The binder covered a patch of strands and adjoining loops on an Ig-like domain-containing protein from Rhabditida, where aromatic side chains lay among charged ones. All structures and binding outcomes here were predicted by computation, and none came from an experiment.

Target sequence: MEDGSSPSRRPYIRLTSFLNNVTKNAGDEVRFKCEAAGNPLPLQFSWLKNHAPVEKNRKTKIKNREYWSRLVITDLEVLDSGYYQCVVSNSFASVNTTAVLRN

Starting minibinder, 82 residues: GEEELERALSEFVGDLAGPDASAANVRIKKQFIRDEYERVGGDFDEALRPLVKVFSETSDMSAATARAQLQIVLAAARAAHQ

The two are predicted to dock like this:
Amino acid sequence: MEDGSSPSRRPYIRLTSFLNNVTKNAGDEVRFKCEAAGNPLPLQFSWLKNHAPVEKNRKTKIKNREYWSRLVITDLEVLDSGYYQCVVSNSFASVNTTAVLRN
Amino acid sequence: GEEELERALSEFVGDLAGPDASAANVRIKKQFIRDEYERVGGDFDEALRPLVKVFSETSDMSAATARAQLQIVLAAARAAHQ
Repeated sequence: MEDGSSPSRRPYIRLTSFLNNVTKNAGDEVRFKCEAAGNPLPLQFSWLKNHAPVEKNRKTKIKNREYWSRLVITDLEVLDSGYYQCVVSNSFASVNTTAVLRN
Repeated sequence: GEEELERALSEFVGDLAGPDASAANVRIKKQFIRDEYERVGGDFDEALRPLVKVFSETSDMSAATARAQLQIVLAAARAAHQ
């Protein structure tokens, strides 16, 4: 029995997008979108800045859906510069993509 | 055949990724579609659900329109598979 009482597909996780490096001016906004596919669901999306969790606040917002997550940072300041990473995981494994935001 | 599939993939992924998408982001989506076609052998509507759902949830294009464009890709893939 290959897929009778169990999922028809072997576990996997892979990215379907990469983050791109961006250069922005003070006061601009940036949108990072991270997309992935995988099984089993759900996929968990995490955002890191310089290896620490990005905090949601007045100017920083995260939206998560089944196959994608979006990080938006408004009113950019020099302190927002750094290495941003999206980590996507399920019970099987994790993958990630990283980009540099420079103001 | 293969030329038609590549053309259909480029059009479909171009719509999904948008005009500002990087070449790497176009390529990774095209490769995902090719990999899924090879895995399931032609009945891969469900296999492409991750891309279609992202597109329908992040663009103004309806799920019905995305599904119609997917059918064009499926037709090209079937022609190329022979």

The binder's second helix lay along target Arg14 to Phe18 and reached Glu35. Its third helix covered target Glu66, Tyr67 and Trp68. Each variant was compared with its parent, the best design up to that point.

## Variant 1: K29H/R49K

Binder Lys29, on helix 2, hydrogen-bonded to the backbone of target Thr16 and formed a salt bridge with Glu35. Binder Arg49, on helix 3, engaged target Glu66 and Tyr67. Predicted affinity decreased sharply. The variant could not be placed reliably, though a short, mostly neutral histidine would plausibly lose lysine's salt bridge.

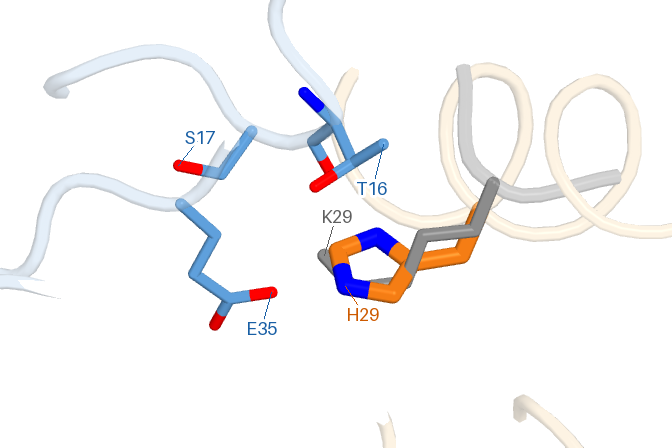
K29H laid onto the parent's pose, with the old side chain gray, the new one orange, and target Thr16, Ser17 and Glu35 blue. Each close-up shows one of several predicted models, with close polar atoms joined by dashes; the discussion ignores those that don't recur across predictions.

## Variant 2: I28V/V54F

On helix 2, binder Ile28 rested against target Leu15, Thr16 and Phe18; on helix 3, Val54 met target Glu35, Tyr67 and Trp68. The variant ranked better and became the parent. Val28 gave up Leu15, while Phe54 contacted target Thr16, Ala37 and Tyr67. Binder Glu36 and Arg39 also reached target Tyr12. The ring may have filled the space between strands better, but neither mutation was tested alone.

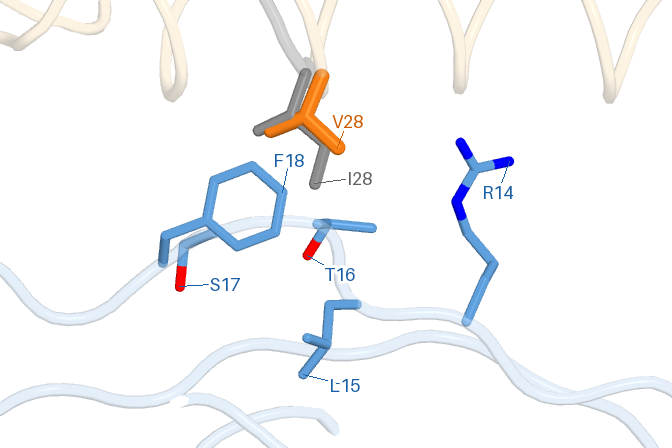
I28V beside target Leu15, Thr16 and Phe18.

## Variant 3: A17L/E57D

Binder Ala17, on helix 1, made no lasting contact. Binder Glu57, on helix 3, sat near the like charge of target Glu66, touched Tyr67 and bonded through its own backbone to Trp68. Computed binding went up, and both mutations were kept. Leu17 stayed off the interface, and Asp57 lost Tyr67 while remaining near Glu66, so the contacts did not explain the gain.

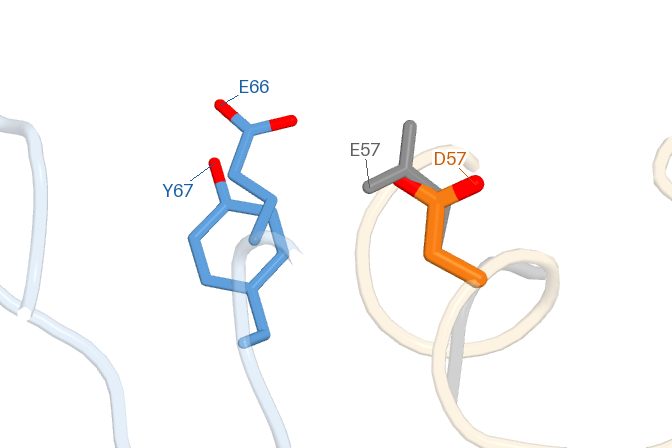
E57D near target Glu66 and Tyr67.

## Variant 4: A24E/V28R

Binder Ala24 and Val28 both lay against target Phe18, with Val28 also touching Thr16. The pair was predicted to diminish binding greatly. No dependable pose emerged; two large, charged side chains probably suited this aromatic patch poorly.

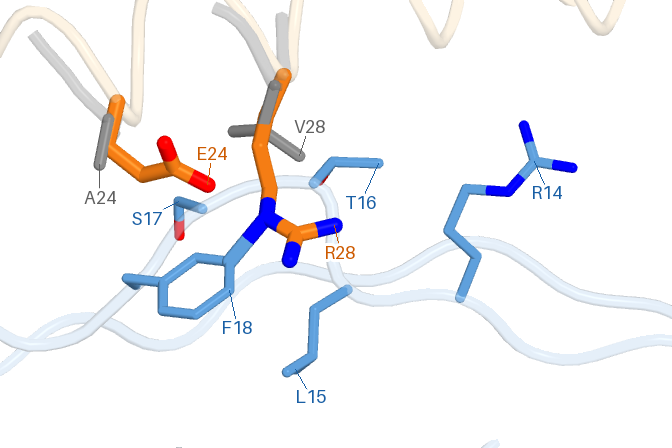
A24E/V28R with target Arg14 through Phe18.

## Variant 5: D43A/P50F

Neither binder Asp43, in a loop, nor Pro50, on helix 3, held a steady target contact in the parent. Predicted affinity increased, making this the new parent. Ala43 stayed clear, but Phe50 met target Tyr67, as did binder Thr58, and binder Phe54 added target Ala36. Fuller burial of the tyrosine may have outweighed contacts lost at target Ser8 and Tyr12.

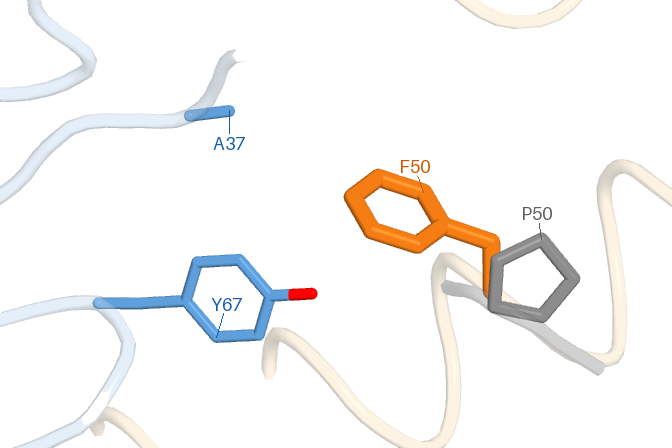
P50F beside target Ala37 and Tyr67.

## Variant 6: N25E/T58K

Binder Asn25, on helix 2, touched target Phe18 and hydrogen-bonded to its backbone. Binder Thr58, on helix 3, contacted target Tyr67 and Trp68 and bonded through its backbone to Lys33. This variant ranked far worse. Glu25 only grazed Lys33, while Lys58 traded Lys33 and Tyr67 for a salt bridge to target Glu35. The new ion pair apparently could not repay those losses.

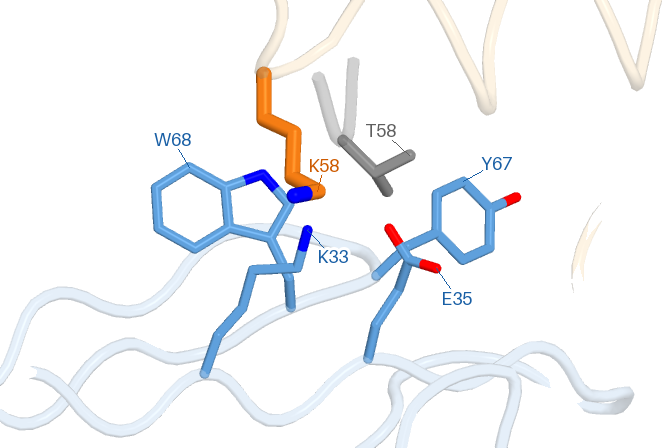
T58K among target Lys33, Glu35, Tyr67 and Trp68.

## Variant 7: V40L/T58N

Binder Val40, on helix 2, brushed target Ser6 and Ser8, and binder Thr58 leaned on target Tyr67 and Trp68. Computed binding went down steeply. Leu40 remained peripheral. Asn58 gained hydrogen bonds to target Glu35 and Trp68 but left Tyr67, suggesting that polar contacts were a poor exchange for threonine's packing.

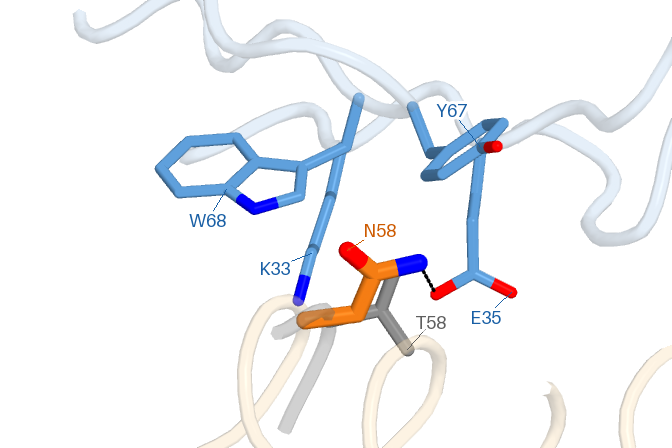
T58N with target Lys33, Glu35, Tyr67 and Trp68.

## Variant 8: N25S/K53E

Binder Asn25 held target Phe18, and binder Lys53, on helix 3, paired with target Glu66. A large decrease in predicted affinity followed. Ser25 made no stable contact, binder Ala24 also lost Phe18, and Glu53 put a negative charge beside Glu66. Both the loosened loop and the repulsion probably contributed.

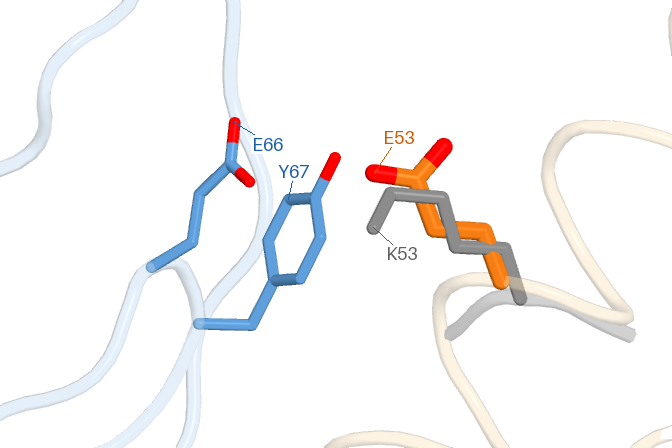
K53E near target Glu66 and Tyr67.

## Variant 9: R39E/F50I

Binder Arg39, on helix 2, hydrogen-bonded to the backbone of target Ser8 and lay against Tyr12; binder Phe50 covered target Tyr67. The mutations were predicted to diminish binding strongly. Glu39 merely skimmed target Pro7, Ile50 disengaged, and binder Phe54 lost target Ala36 and Ala37. Both replacements may have lacked the necessary reach.

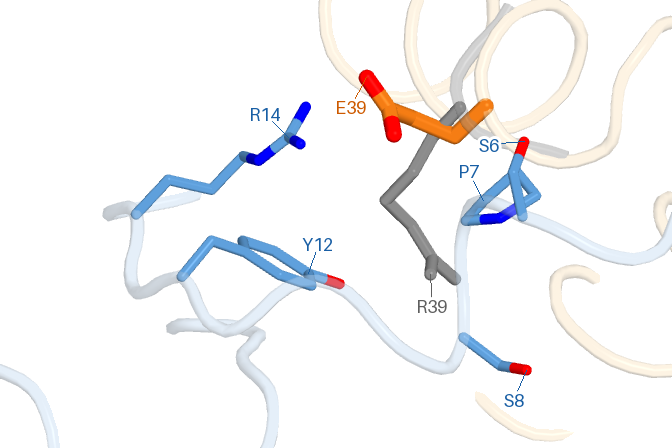
R39E with target Pro7, Ser8 and Tyr12.

## Variant 10: K29R/T58L

Binder Lys29 linked target Thr16 and Glu35, while binder Thr58 touched target Lys33, Tyr67 and Trp68. The variant ranked worse. Arg29 kept the salt bridge but lost the Thr16 backbone bond, and Leu58 exchanged Tyr67 for Glu35. Preserving the charge at position 29 may not have been enough.

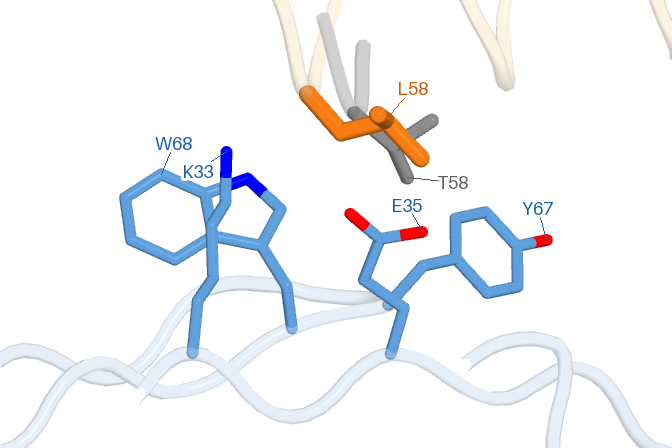
T58L among target Lys33, Glu35, Tyr67 and Trp68.

## Variant 11: A24S/R39Q

Binder Ala24 touched target Phe18, and binder Arg39 spanned target Ser8 and Tyr12. Computed binding went down. Ser24 retained Phe18, whereas Gln39 lost the Ser8 bond and scarcely reached Tyr12, making it the likelier cause.

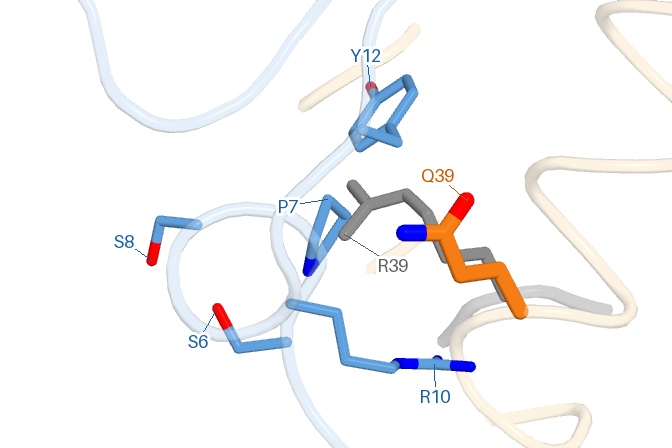
R39Q near target Ser8 and Tyr12.

## Variant 12: R39F/F54W

Binder Arg39 engaged target Ser8 and Tyr12; binder Phe54 sat among target Thr16, Ala36, Ala37 and Tyr67. Predicted affinity decreased markedly. Phe39 moved to target Arg9. Trp54 hydrogen-bonded to the Ala36 backbone, but binder Phe50 and Thr58 both lost Tyr67, perhaps displaced by the larger ring.

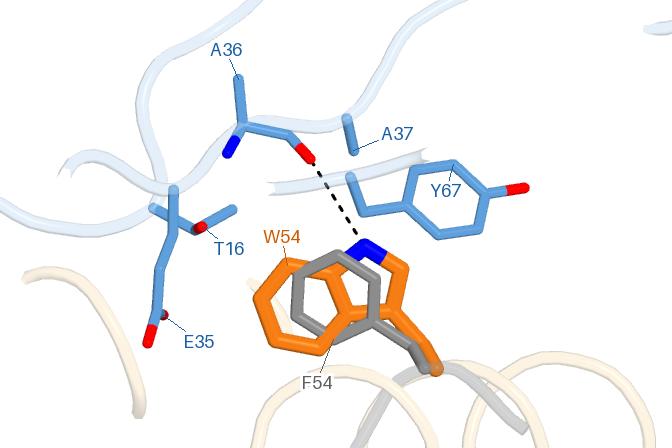
F54W among target Thr16, Glu35, Ala36, Ala37 and Tyr67.

## Variant 13: A24H/N25M

Binder Ala24 and Asn25 both contacted target Phe18. This pair ranked worse than the parent. His24 only brushed Phe18, and Met25 lay on target Ser17 instead. Methionine could not reproduce the amide's hydrogen bond to the target backbone, which likely mattered.

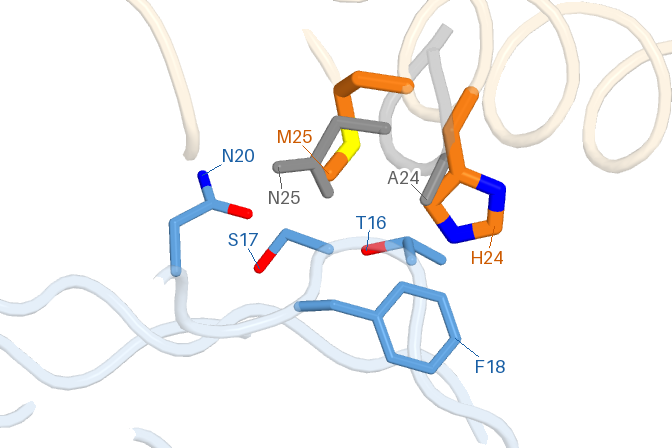
A24H/N25M beside target Ser17, Phe18 and Asn20.

## Variant 14: F54R/T58Y

Binder Phe54 and Thr58 shared target Tyr67, with Phe54 also covering Thr16, Ala36 and Ala37. Computed binding went far down. Arg54 formed a salt bridge with target Glu35 and hydrogen bonds to Thr16 and Ala36, and Tyr58 also bonded to Glu35. However, binder Phe32, Arg39 and Phe50 lost their packing against target Arg14, Tyr12 and Tyr67, respectively. The polar gains seemingly came at the expense of overall fit.

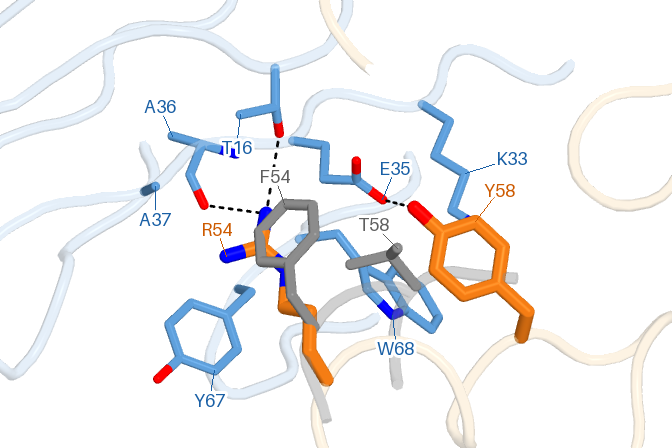
F54R/T58Y with target Thr16, Glu35, Ala36, Tyr67 and Trp68.

## Variant 15: A24G/R27E

Binder Ala24 rested on target Phe18, while binder Arg27, also on helix 2, had no consistent target partner. Predicted affinity was essentially unchanged, and the parent was retained. Gly24 made only glancing contact and Glu27 nothing steady, suggesting that alanine's methyl contributed little.

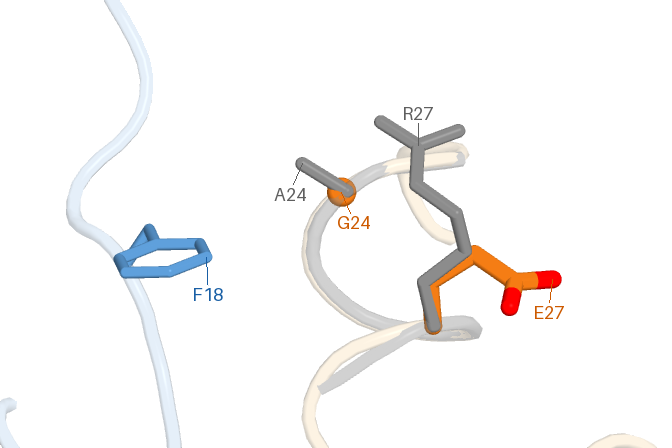
A24G/R27E with target Phe18.

## Variant 16: K29Q/R39F

Binder Lys29 bridged target Thr16 and Glu35, and binder Arg39 held target Ser8 and Tyr12. The variant ranked much worse. Gln29 kept both partners, but its link to Glu35 became a hydrogen bond without charge pairing. Phe39 again shifted to target Arg9. Either lost positive side chain could have been responsible.

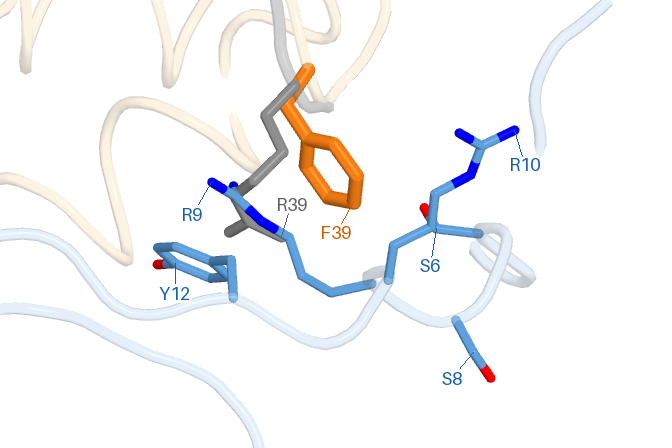
R39F near target Ser8, Arg9 and Tyr12.

## Variant 17: S22A/F54L

Binder Ser22, in a loop, lightly touched target Asn20; binder Phe54 lay between target Thr16, Ala36, Ala37 and Tyr67. The changes were predicted to diminish binding severely. With no trustworthy pose, the cause remained uncertain, though leucine may have underfilled the ring's site.

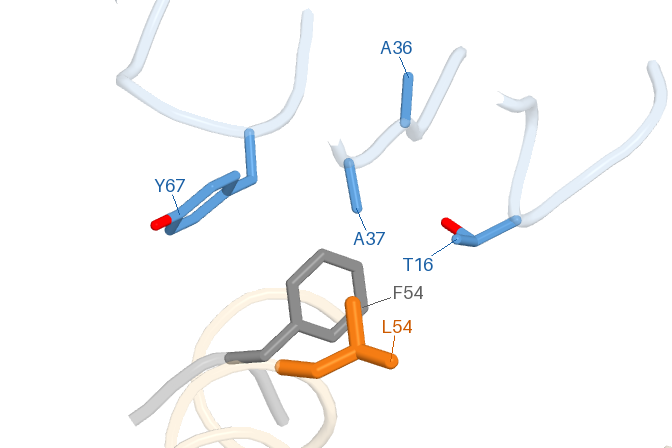
F54L laid onto the parent's pose, with target Thr16, Ala36, Ala37 and Tyr67.

## The resulting design

Variant 5 was the best overall. It carried A17L/I28V/D43A/P50F/V54F/E57D and ranked far better than the start.

Final sequence: GEEELERALSEFVGDLLGPDASAANVRVKKQFIRDEYERVGGAFDEALRFLVKFFSDTSDMSAATARAQLQIVLAAARAAHQ

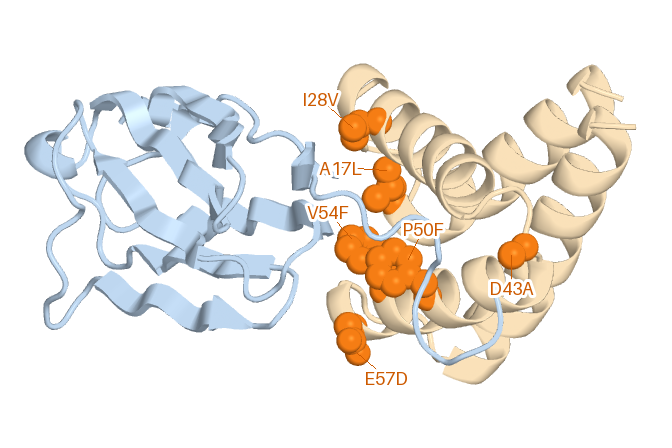
The final complex, with the target pale blue, the binder pale orange and side chains changed from the start as orange spheres.

Because mutations always came in pairs, preferences at single positions remained inferences. On helix 3, the predictions favored enclosing target Tyr67 with binder Phe50, Phe54 and a compact Thr58, while positive Lys53 faced target Glu66. At position 54, phenylalanine appeared to suit the surface around target Thr16, Ala36 and Ala37 better than smaller, larger or charged side chains.

On helix 2, they favored a small residue at 24 and a nonpolar one at 28 beside target Phe18, with the Asn25 amide bonding to that residue's backbone. Binder Lys29 served both target Thr16 and Glu35, and binder Arg39 reached target Ser8 and Tyr12. Binder Phe32 and Asp35 held target Arg14 but were never varied.

The predictions disfavored charged side chains against target Phe18, an acid at binder position 53, and new polar bonds to target Glu35 gained at the cost of packing around Tyr67.